# A minibinder against a DUF1828 domain-containing protein from Weeksellaceae

Target sequence: MKNILKPFTSIGEFRLNSLISDYSNIFNLIEDEYDNITNWTTYYVEGQDIILFVENKFIVSIKCKELCIYNNINLIKSSTDIFKTMNLNVQFDEEVYIDDFEIQKVYNVDSLGLQCWTNVNNIIVSIII

Starting binder: MKRRLRRLIFDLVPKKARLKRMIDYLEKILEDDDDEDIKEELERVERRLERTEERIRIVKAILEAIEN

Modelled complex:
């Protein structure tokens, strides 16, 4: 299974702005709790490295943590410097404490419509569109 | 409580990025077409972004207070 990133559009078979119900007969979706502060419902795709964020029945964001292919390169575990080699701008956003012991850094790559979260050494641990 | 608050951050930060991209898109449309309906939508999305940023600040402040 390849999680191919198509900027602004999809990761793998999952498309932004599509109905979550389009996937329920094809994939085993595990629904997490609705969050009324974010107004998002989270779905995990069983057996796949895909997390879907849903608002009003539509997929509004897609996250992956192990595999995200762009230009035949897995962005996960790459340094954010990989975007520089592609002549793309990366903008630091903020730091987030994951727990009492781990900080992750958040970067936006606006030309690809994505956000990446990294460890303190700028190694990408997750990609979100 | 800490886990719940951190989960909110994990969702709010990507939502902030999405709202910023919506603003950029609407602003580009307005460069070519001075449409009042698009201006109203832009204002609504900007208010959602302000609310999202405020929620992030509040949650981060609560998390810091719990650790002290």
């Amino acid at each position: 299974m390849k999680n191919i990133l198509k900027p602004f559009t999809s990761i793998g078979e999952f498309r932004l702005n599509s109905l979550i119900s389009d996937y329920s007969n094809i994939f085993n979706l595990i629904e997490d709790e609705y969050d009324n502060i974010t107004n998002w419902t989270t779905y995990y795709v069983e057996g796949q490295d895909i997390i879907l964020f849903v608002e009003n029945k539509f997929i509004v964001s897609i996250k992956c943590k192990e595999l995200c292919i762009y230009n035949n390169i897995n962005l996960i575990k790459s340094s954010t410097d990989i975007f520089k080699t592609m002549n793309l701008n990366v903008q630091f956003d903020e730091e987030v404490y994951i727990d009492d012991f781990e900080i992750q850094k958040v970067y936006n790559v606006d030309s690809l419509g994505l956000q990446c979260w990294t460890n303190v050494n700028n190694i990408i641990v997750s990609i979100i569109i | 409580m800490k886990r719940r608050l951190r989960r909110l951050i994990f969702d709010l930060v990507p939502k902030k990025a999405r709202l910023k991209r919506m603003i950029d898109y609407l602003e580009k449309i307005l460069e070519d077409d001075d449409d009042e309906d698009i201006k109203e939508e832009l204002e609504r999305v900007e208010r959602r972004l302000e609310r999202t940023e405020e929620r992030i600040r509040i949650v981060k402040a609560i998390l810091e207070a719990i650790e002290n």

All structures and binding outcomes described here were computed, and none was measured in an experiment.

## Trial 1: P14T

P14T came out behind its parent, the best design so far, in the prediction. Pro14, in the binder's first helix, had packed against the target's Trp40 and Ile128. The threonine variant could not be placed on the target with confidence, so its contacts are unknown and the cause of the setback is unclear. The parent was retained.

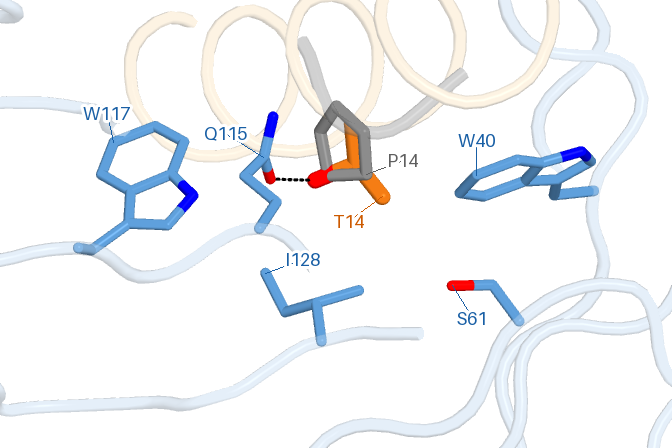
P14T near the target's Trp40, Gln115, Trp117 and Ile128, with the old side chain in gray, the new one in orange and target residues in blue. Throughout, dashed lines are the polar contacts of just the one model drawn; a bond that most other predictions lack is treated as absent in the text.

## Trial 2: R6F and I9Y

Together, R6F and I9Y were predicted to diminish binding greatly. In the binder's first helix, Arg6 had rested against the target's Asp99 and formed a salt bridge with Asp100, while Ile9 had lain against the target's Val96. No reliable bound structure emerged for the variant. Losing the charge pair or crowding Val96 with a tyrosine ring could have been responsible, but the trial did not separate these possibilities. Neither change was kept.

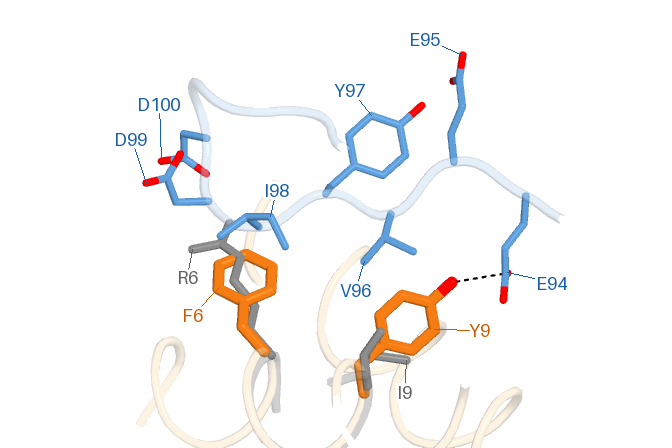
R6F and I9Y beside the target segment from Glu94 to Asp100.

## Trial 3: A17M and R21H

The variant carrying A17M and R21H came out behind in the prediction. Ala17, in the binder's first helix, had only grazed the target's Asn108 and Gln115, whereas the longer methionine reached Leu114, Gln115, Ile128 and Ile129. One turn along, His21 preserved the arginine's contact with the target's Gly113 and added a hydrogen bond to Asp110. These richer contacts do not explain the outcome, and they show that touching more of the target need not improve a design. Both changes were discarded.

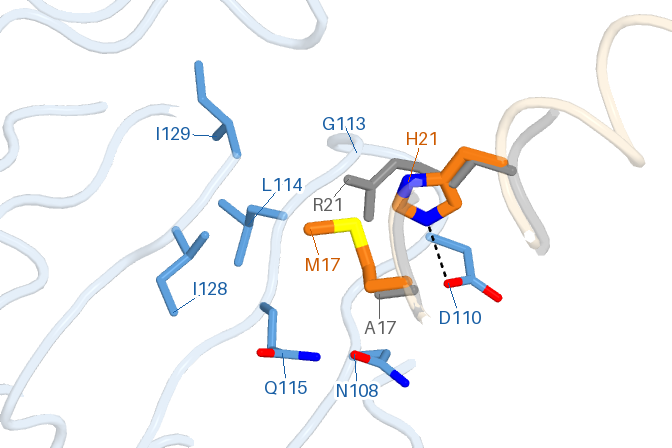
A17M and R21H with the target's Asp110, Gly113, Leu114, Gln115, Ile128 and Ile129.

## Trial 4: R18Y

R18Y was predicted to boost binding by a large margin. Arg18, in the binder's first helix, had touched the target's Val60; the tyrosine kept that contact and also lay against Trp40. A broad aromatic ring probably suited these nonpolar strand residues better than a flexible, charged side chain did.

Other parts of the helix engaged as well. The backbone of binder Val13 hydrogen-bonded to the target's Gln115, Ala17 settled against the same glutamine, and Arg21 made a hydrogen bond to the target backbone at Gly113. This suggests that the tyrosine helped seat the helix as a whole. The variant became the parent.

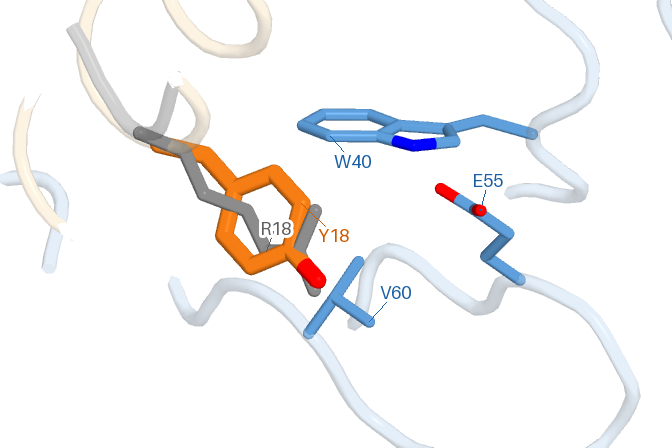
R18Y alongside the target's Trp40, Glu55 and Val60.

## Trial 5: K15T and R48N

With K15T and R48N, the design fell far behind in the prediction. Lys15, in the binder's first helix, had lain along the target's Trp40 and hydrogen-bonded to the backbone of Thr38. Arg48, in the second helix, had formed a salt bridge with the target's Glu55. The variant's position on the target was too uncertain to interpret.

Lysine can cover an aromatic ring with its carbon chain while offering its amine to a backbone carbonyl, a combination for which threonine is too short. Asparagine, for its part, cannot form a salt bridge. Either loss might have mattered, and the parent was left unchanged.

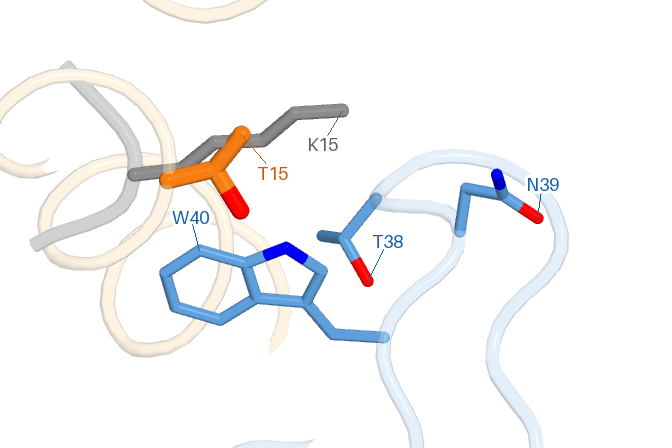
K15T, laid onto the parent's pose, near the target's Thr38, Asn39 and Trp40.

## Trial 6: V13A

A large drop in binding was predicted for V13A. Val13 sat midway along the binder's first helix, packed among the target's Glu94, Val106 and Trp117, with its backbone hydrogen-bonded to Gln115. The alanine variant yielded no dependable model of the complex. Because this was a single change, it pointed to Val13 as an anchor: removing its methyl branches probably left a largely nonpolar site underfilled. Valine was retained.

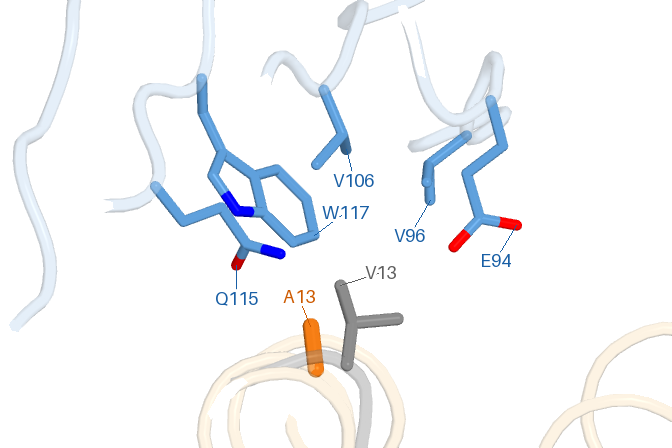
V13A among the target's Glu94, Val96, Val106, Gln115 and Trp117.

## Trial 7: F10Q and P14T

The combination of F10Q and P14T came out ahead in the prediction. Binder Phe10 had packed against the target's Val96, Ile98 and Trp117; glutamine maintained contact with Ile98 and Trp117 but let go of Val96. A helical turn away, Pro14 had touched only the target's Ile128 in this parent, whereas Thr14 also reached Trp40 and Phe53. Elsewhere, binder Lys2 lost its salt bridge with the target's Asp100, and Arg21 lost its hydrogen bond to the Gly113 backbone.

P14T had been unfavorable in the starting design, so its effect may depend on its neighbors, now Gln10 and Tyr18. It is also possible that F10Q supplied the gain and the threonine was merely tolerated. Both changes were carried forward.

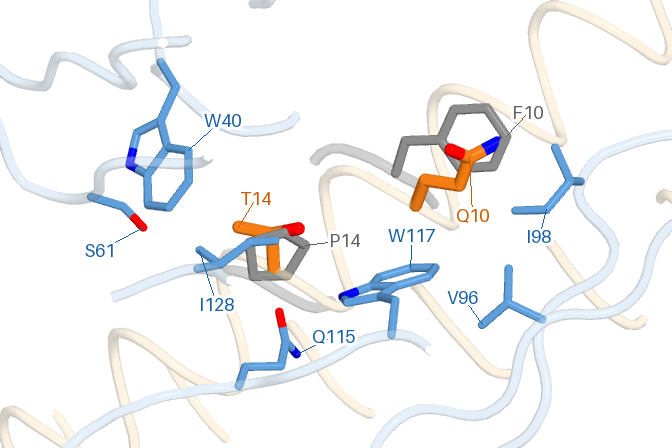
P14T and F10Q with the target's Trp40, Val96, Ile98, Trp117 and Ile128.

## Trial 8: V13T

V13T was predicted to diminish binding. Like the valine, binder Thr13 packed against the target's Val106 and Trp117 and kept the backbone hydrogen bond to Gln115, but it met Glu94 through a hydrogen bond instead of packing. Binder Leu12 gained contact with the target's Ile37, while Thr14 drew away from Phe53 and Lys60 lost its hydrogen bond to the Glu95 backbone.

Threonine has nearly the shape of valine, with a hydroxyl in place of a methyl. The new hydrogen bond apparently did not repay the cost of putting a polar group in this site. Taken with V13A, the result suggested that both bulk and nonpolar character mattered here, and Val13 stayed.

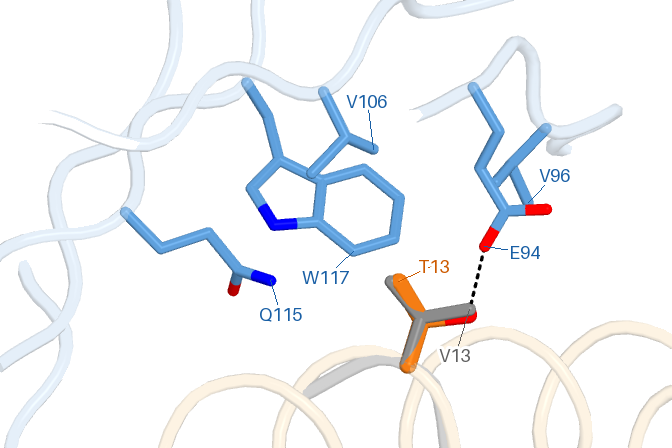
V13T surrounded by the target's Glu94, Val96, Val106, Gln115 and Trp117.

## Trial 9: R7H and Y18K

R7H combined with Y18K came out far behind in the prediction. Arg7, in the binder's first helix, had formed a salt bridge with Asp32 in a target loop; histidine made no lasting contact. Binder Lys18 hydrogen-bonded to the target's Val60 backbone and touched Ser61, but gave up the tyrosine's packing on Trp40 and Val60.

Contacts shifted along the helix. Binder Asp11 moved away from the target's Asp35 and onto Trp40, Leu12 met Ile37, and Thr14 exchanged its contact with Phe53 for a hydrogen bond to Gln115, which no longer bonded to the Val13 backbone. The outcome was consistent with the earlier preference for an aromatic ring over a basic side chain at position 18, although the lost salt bridge may have contributed. Neither change was adopted.

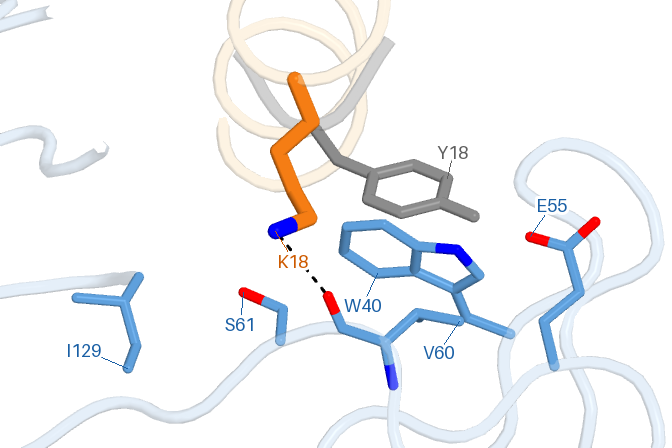
Y18K near the target's Trp40, Val60 and Ser61.

## Trial 10: R6F and D11L

The prediction placed R6F with D11L ahead of the parent. Binder Phe6 gave up the arginine's salt bridge with the target's Asp100 but spread across Tyr97, Ile98, Asp99 and Asp100. Binder Asp11 had sat close to the target's like-charged Asp35, whereas leucine packed against both Asp35 and Phe53. In addition, binder Lys2 rested against Asp100 and regained its salt bridge there, and Val13 reached the target's Val96.

Relief of charge repulsion and broader nonpolar packing were both plausible sources of the gain, which could not be assigned to either change alone. Phe6 was evidently acceptable here, so the setback in trial 2 may have come from I9Y or from the different parent. This variant became the new parent.

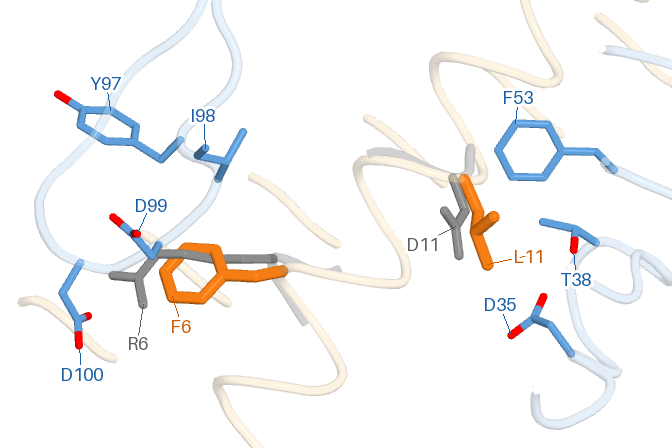
R6F and D11L with the target's Asp35, Phe53 and the stretch from Tyr97 to Asp100.

## Trial 11: K20Q

K20Q left predicted binding essentially unchanged. Lys20, in the binder's first helix, had only brushed the target's Asp93, and the glutamine was just as loosely associated with Asn108. The positive charge seemed to contribute little at this edge of the interface. The change was not kept.

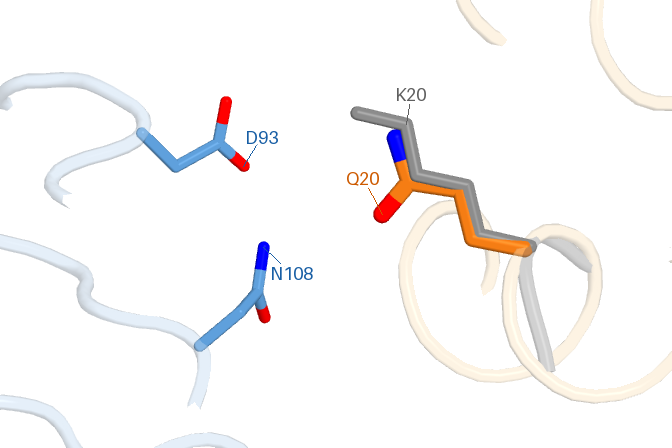
K20Q near the target's Asp93 and Asn108.

## Trial 12: I9L and K20Q

I9L paired with K20Q came out level with the parent in the prediction. Binder Leu9 lay against the target's Val96 as the isoleucine had, and Gln20 again exchanged a glancing contact with Asp93 for one with Asn108. Since K20Q had been neutral alone, position 9 appeared to accept either aliphatic isomer. The parent was retained.

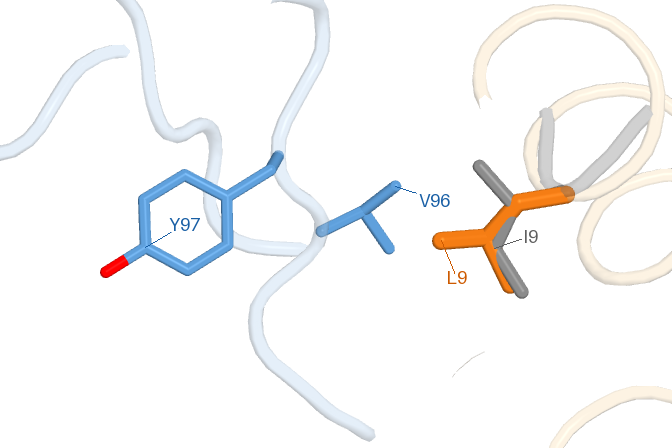
I9L beside the target's Val96 and Tyr97.

## Trial 13: F6S and L12F

F6S and L12F were together predicted to diminish binding. Binder Ser6 hydrogen-bonded to the backbone of the target's Tyr97 but lacked the ring's packing from Tyr97 through Asp100. Binder Phe12 touched the target's Thr38, as the leucine had. Binder Leu11 shifted from Asp35 toward Thr38, Lys2 stopped packing against Asp100, and Val13 lost contact with Val96.

The most direct reading was that a small polar residue could not replace the surface covered by Phe6, though the larger side chain at position 12 might also have displaced the helix. Both changes were dropped.

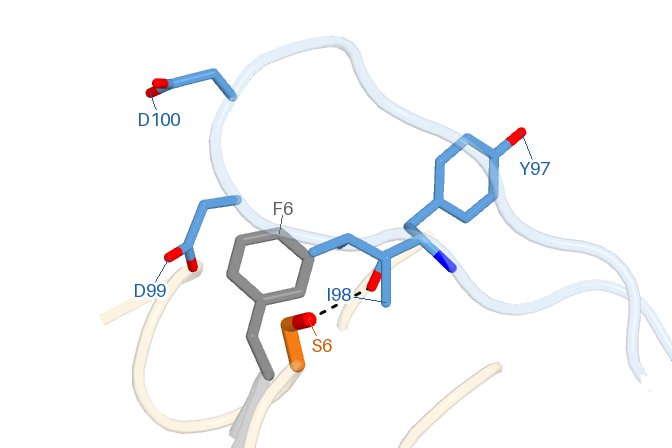
F6S next to the target's Tyr97, Ile98, Asp99 and Asp100.

## Trial 14: E67S

No appreciable difference in binding was predicted for E67S. Glu67, near the end of the binder's second helix, had been close to the target's Asp100, and serine removed this pairing of like charges without forming a stable contact. The repulsion was probably weak, as is common for exposed side chains near a terminus. Glu67 remained.

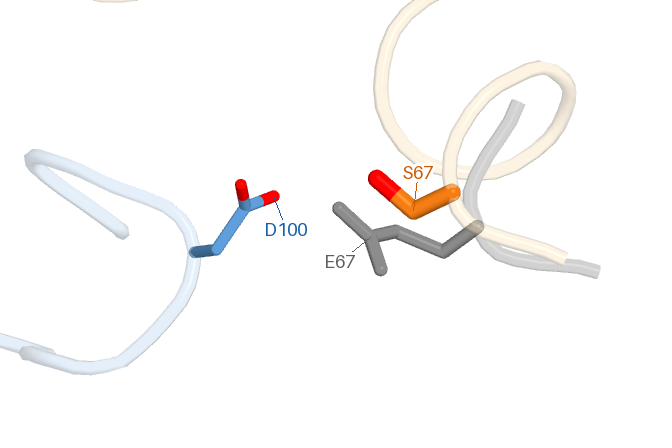
E67S and the target's Asp100.

## Trial 15: R48A

The R48A variant was on a par with the parent in the prediction. Alanine abolished the salt bridge from the binder's second helix to the target's Glu55 and put nothing in its place. That bridge therefore seemed dispensable, which made K15T the likelier cause of the large loss in trial 5, although both the parent and the replacement at position 48 had differed there. R48A was not carried forward.

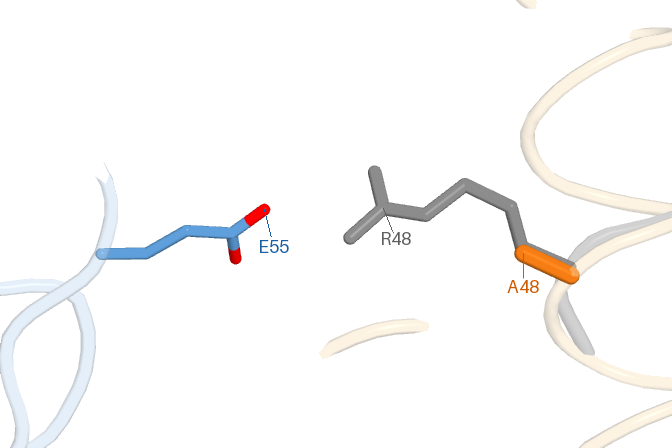
R48A and the target's Glu55.

## Trial 16: D24A and I66A

Predicted binding held about steady with D24A and I66A. Alanine at position 24 of the binder's first helix removed a negative charge near the target's Asp110. Position 66, in the second helix, had no persistent target contact before or after the change. Binder Glu67 also ceased to sit near the target's Asp100. As with E67S, easing peripheral repulsion brought no evident benefit, and the parent stood.

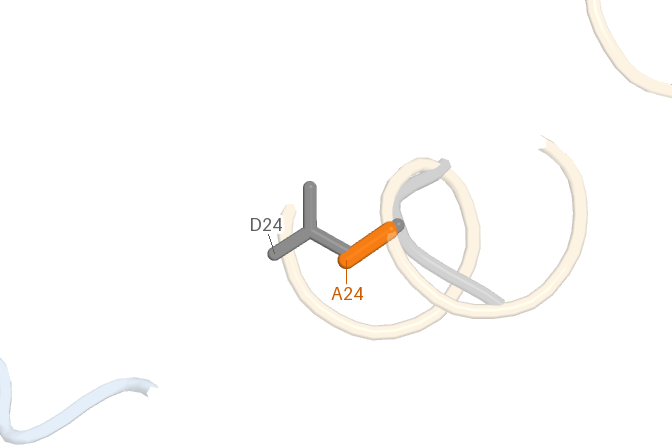
D24A, with no target residue close enough to be drawn.

## Trial 17: K20Q and D33G

K20Q with D33G neither boosted nor diminished predicted binding to any clear degree. This time binder Gln20 replaced the lysine's faint contact with the target's Asp93 with no stable contact at all. Position 33, in the loop joining the binder's helices, stayed off the target as either aspartate or glycine. Binder Lys2 lost its packing against the target's Asp100 at no apparent cost. Neither change was kept.

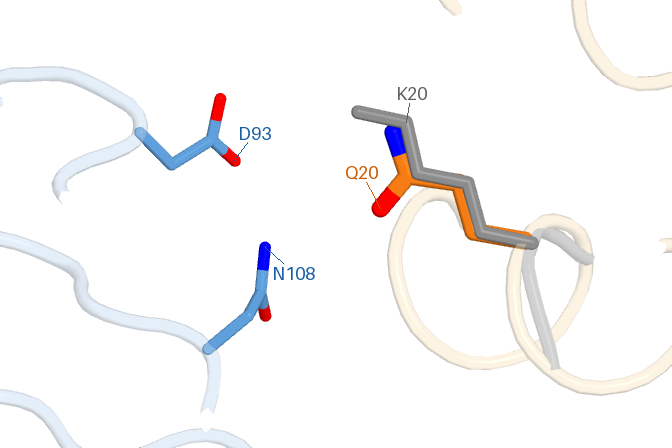
K20Q with the target's Asp93 and Asn108.

## Trial 18: Y25M and E64V

Y25M and E64V together came out about even with the parent in the prediction. Position 25 lay in the binder's first helix and position 64 in its second, and neither engaged the target consistently with the old or the new side chain. This probably explained the lack of effect. The parent was unchanged.

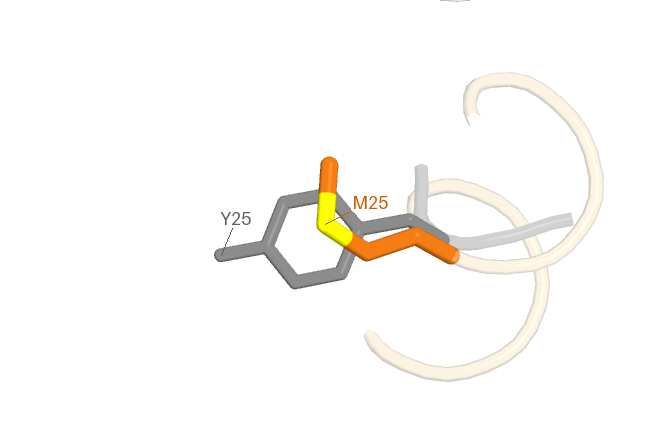
Y25M, with no target residue near enough to be shown.

## Trial 19: Y25M

On its own, Y25M made no notable difference to predicted binding. Neither tyrosine nor methionine at this binder position held a contact with the target. The result also argued against opposing effects having cancelled in the preceding trial. Tyr25 was retained.

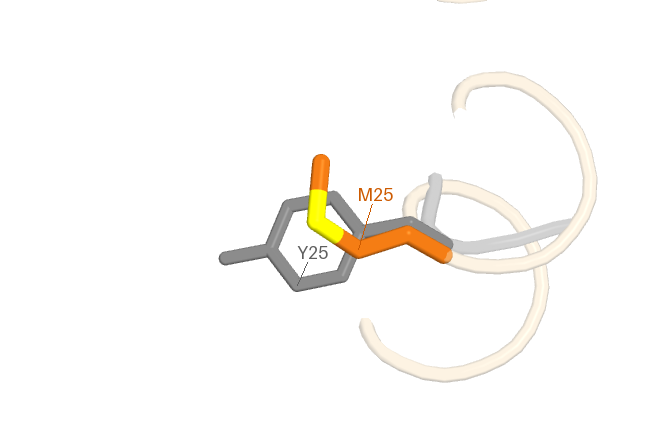
Y25M in close-up, without any target residue in drawing range.

## The final design

The best design was the one from trial 10, which carried R6F, F10Q, D11L, P14T and R18Y. It came out far ahead of the starting binder in the prediction, and its interface was modelled with confidence.

Final sequence: MKRRLFRLIQLLVTKKAYLKRMIDYLEKILEDDDDEDIKEELERVERRLERTEERIRIVKAILEAIEN

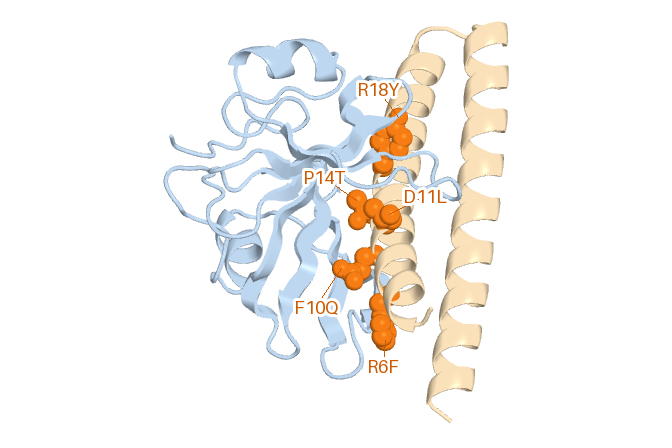
The whole final complex, with the target in pale blue, the binder in pale orange and the side chains that differ from the start as orange spheres.

## What the predictions favor against this target

The predictions favored close packing of the binder's first helix against the target's nonpolar strand residues. The clearest preferences came from single changes: valine at position 13, against the target's Val96, Val106 and Trp117, and tyrosine at position 18, against Trp40 and Val60.

Support for other positions came from paired changes and was less direct. The favored designs had phenylalanine at position 6 along the target's Tyr97 to Asp100, and leucine instead of aspartate at position 11 beside Asp35 and Phe53. Gln10, which in the final model packed against the target's Ile98 and Trp117 and hydrogen-bonded to the Ile98 backbone, was favored together with Thr14 against Trp40, Phe53 and Ile128. Position 9 accepted isoleucine or leucine. Lys15, across the target's Thr38 and Trp40, and Arg7, paired with Asp32, both appeared worth preserving.

The predictions disfavored a smaller or more polar residue at position 13 and a basic one at position 18. With less certainty, they argued against serine at 6, tyrosine at 9, threonine at 15, and the Met17 and His21 pair. Variants that traded packing for a new hydrogen bond repeatedly fell behind, while removing peripheral charges at positions 20, 24, 48 and 67 made little predicted difference.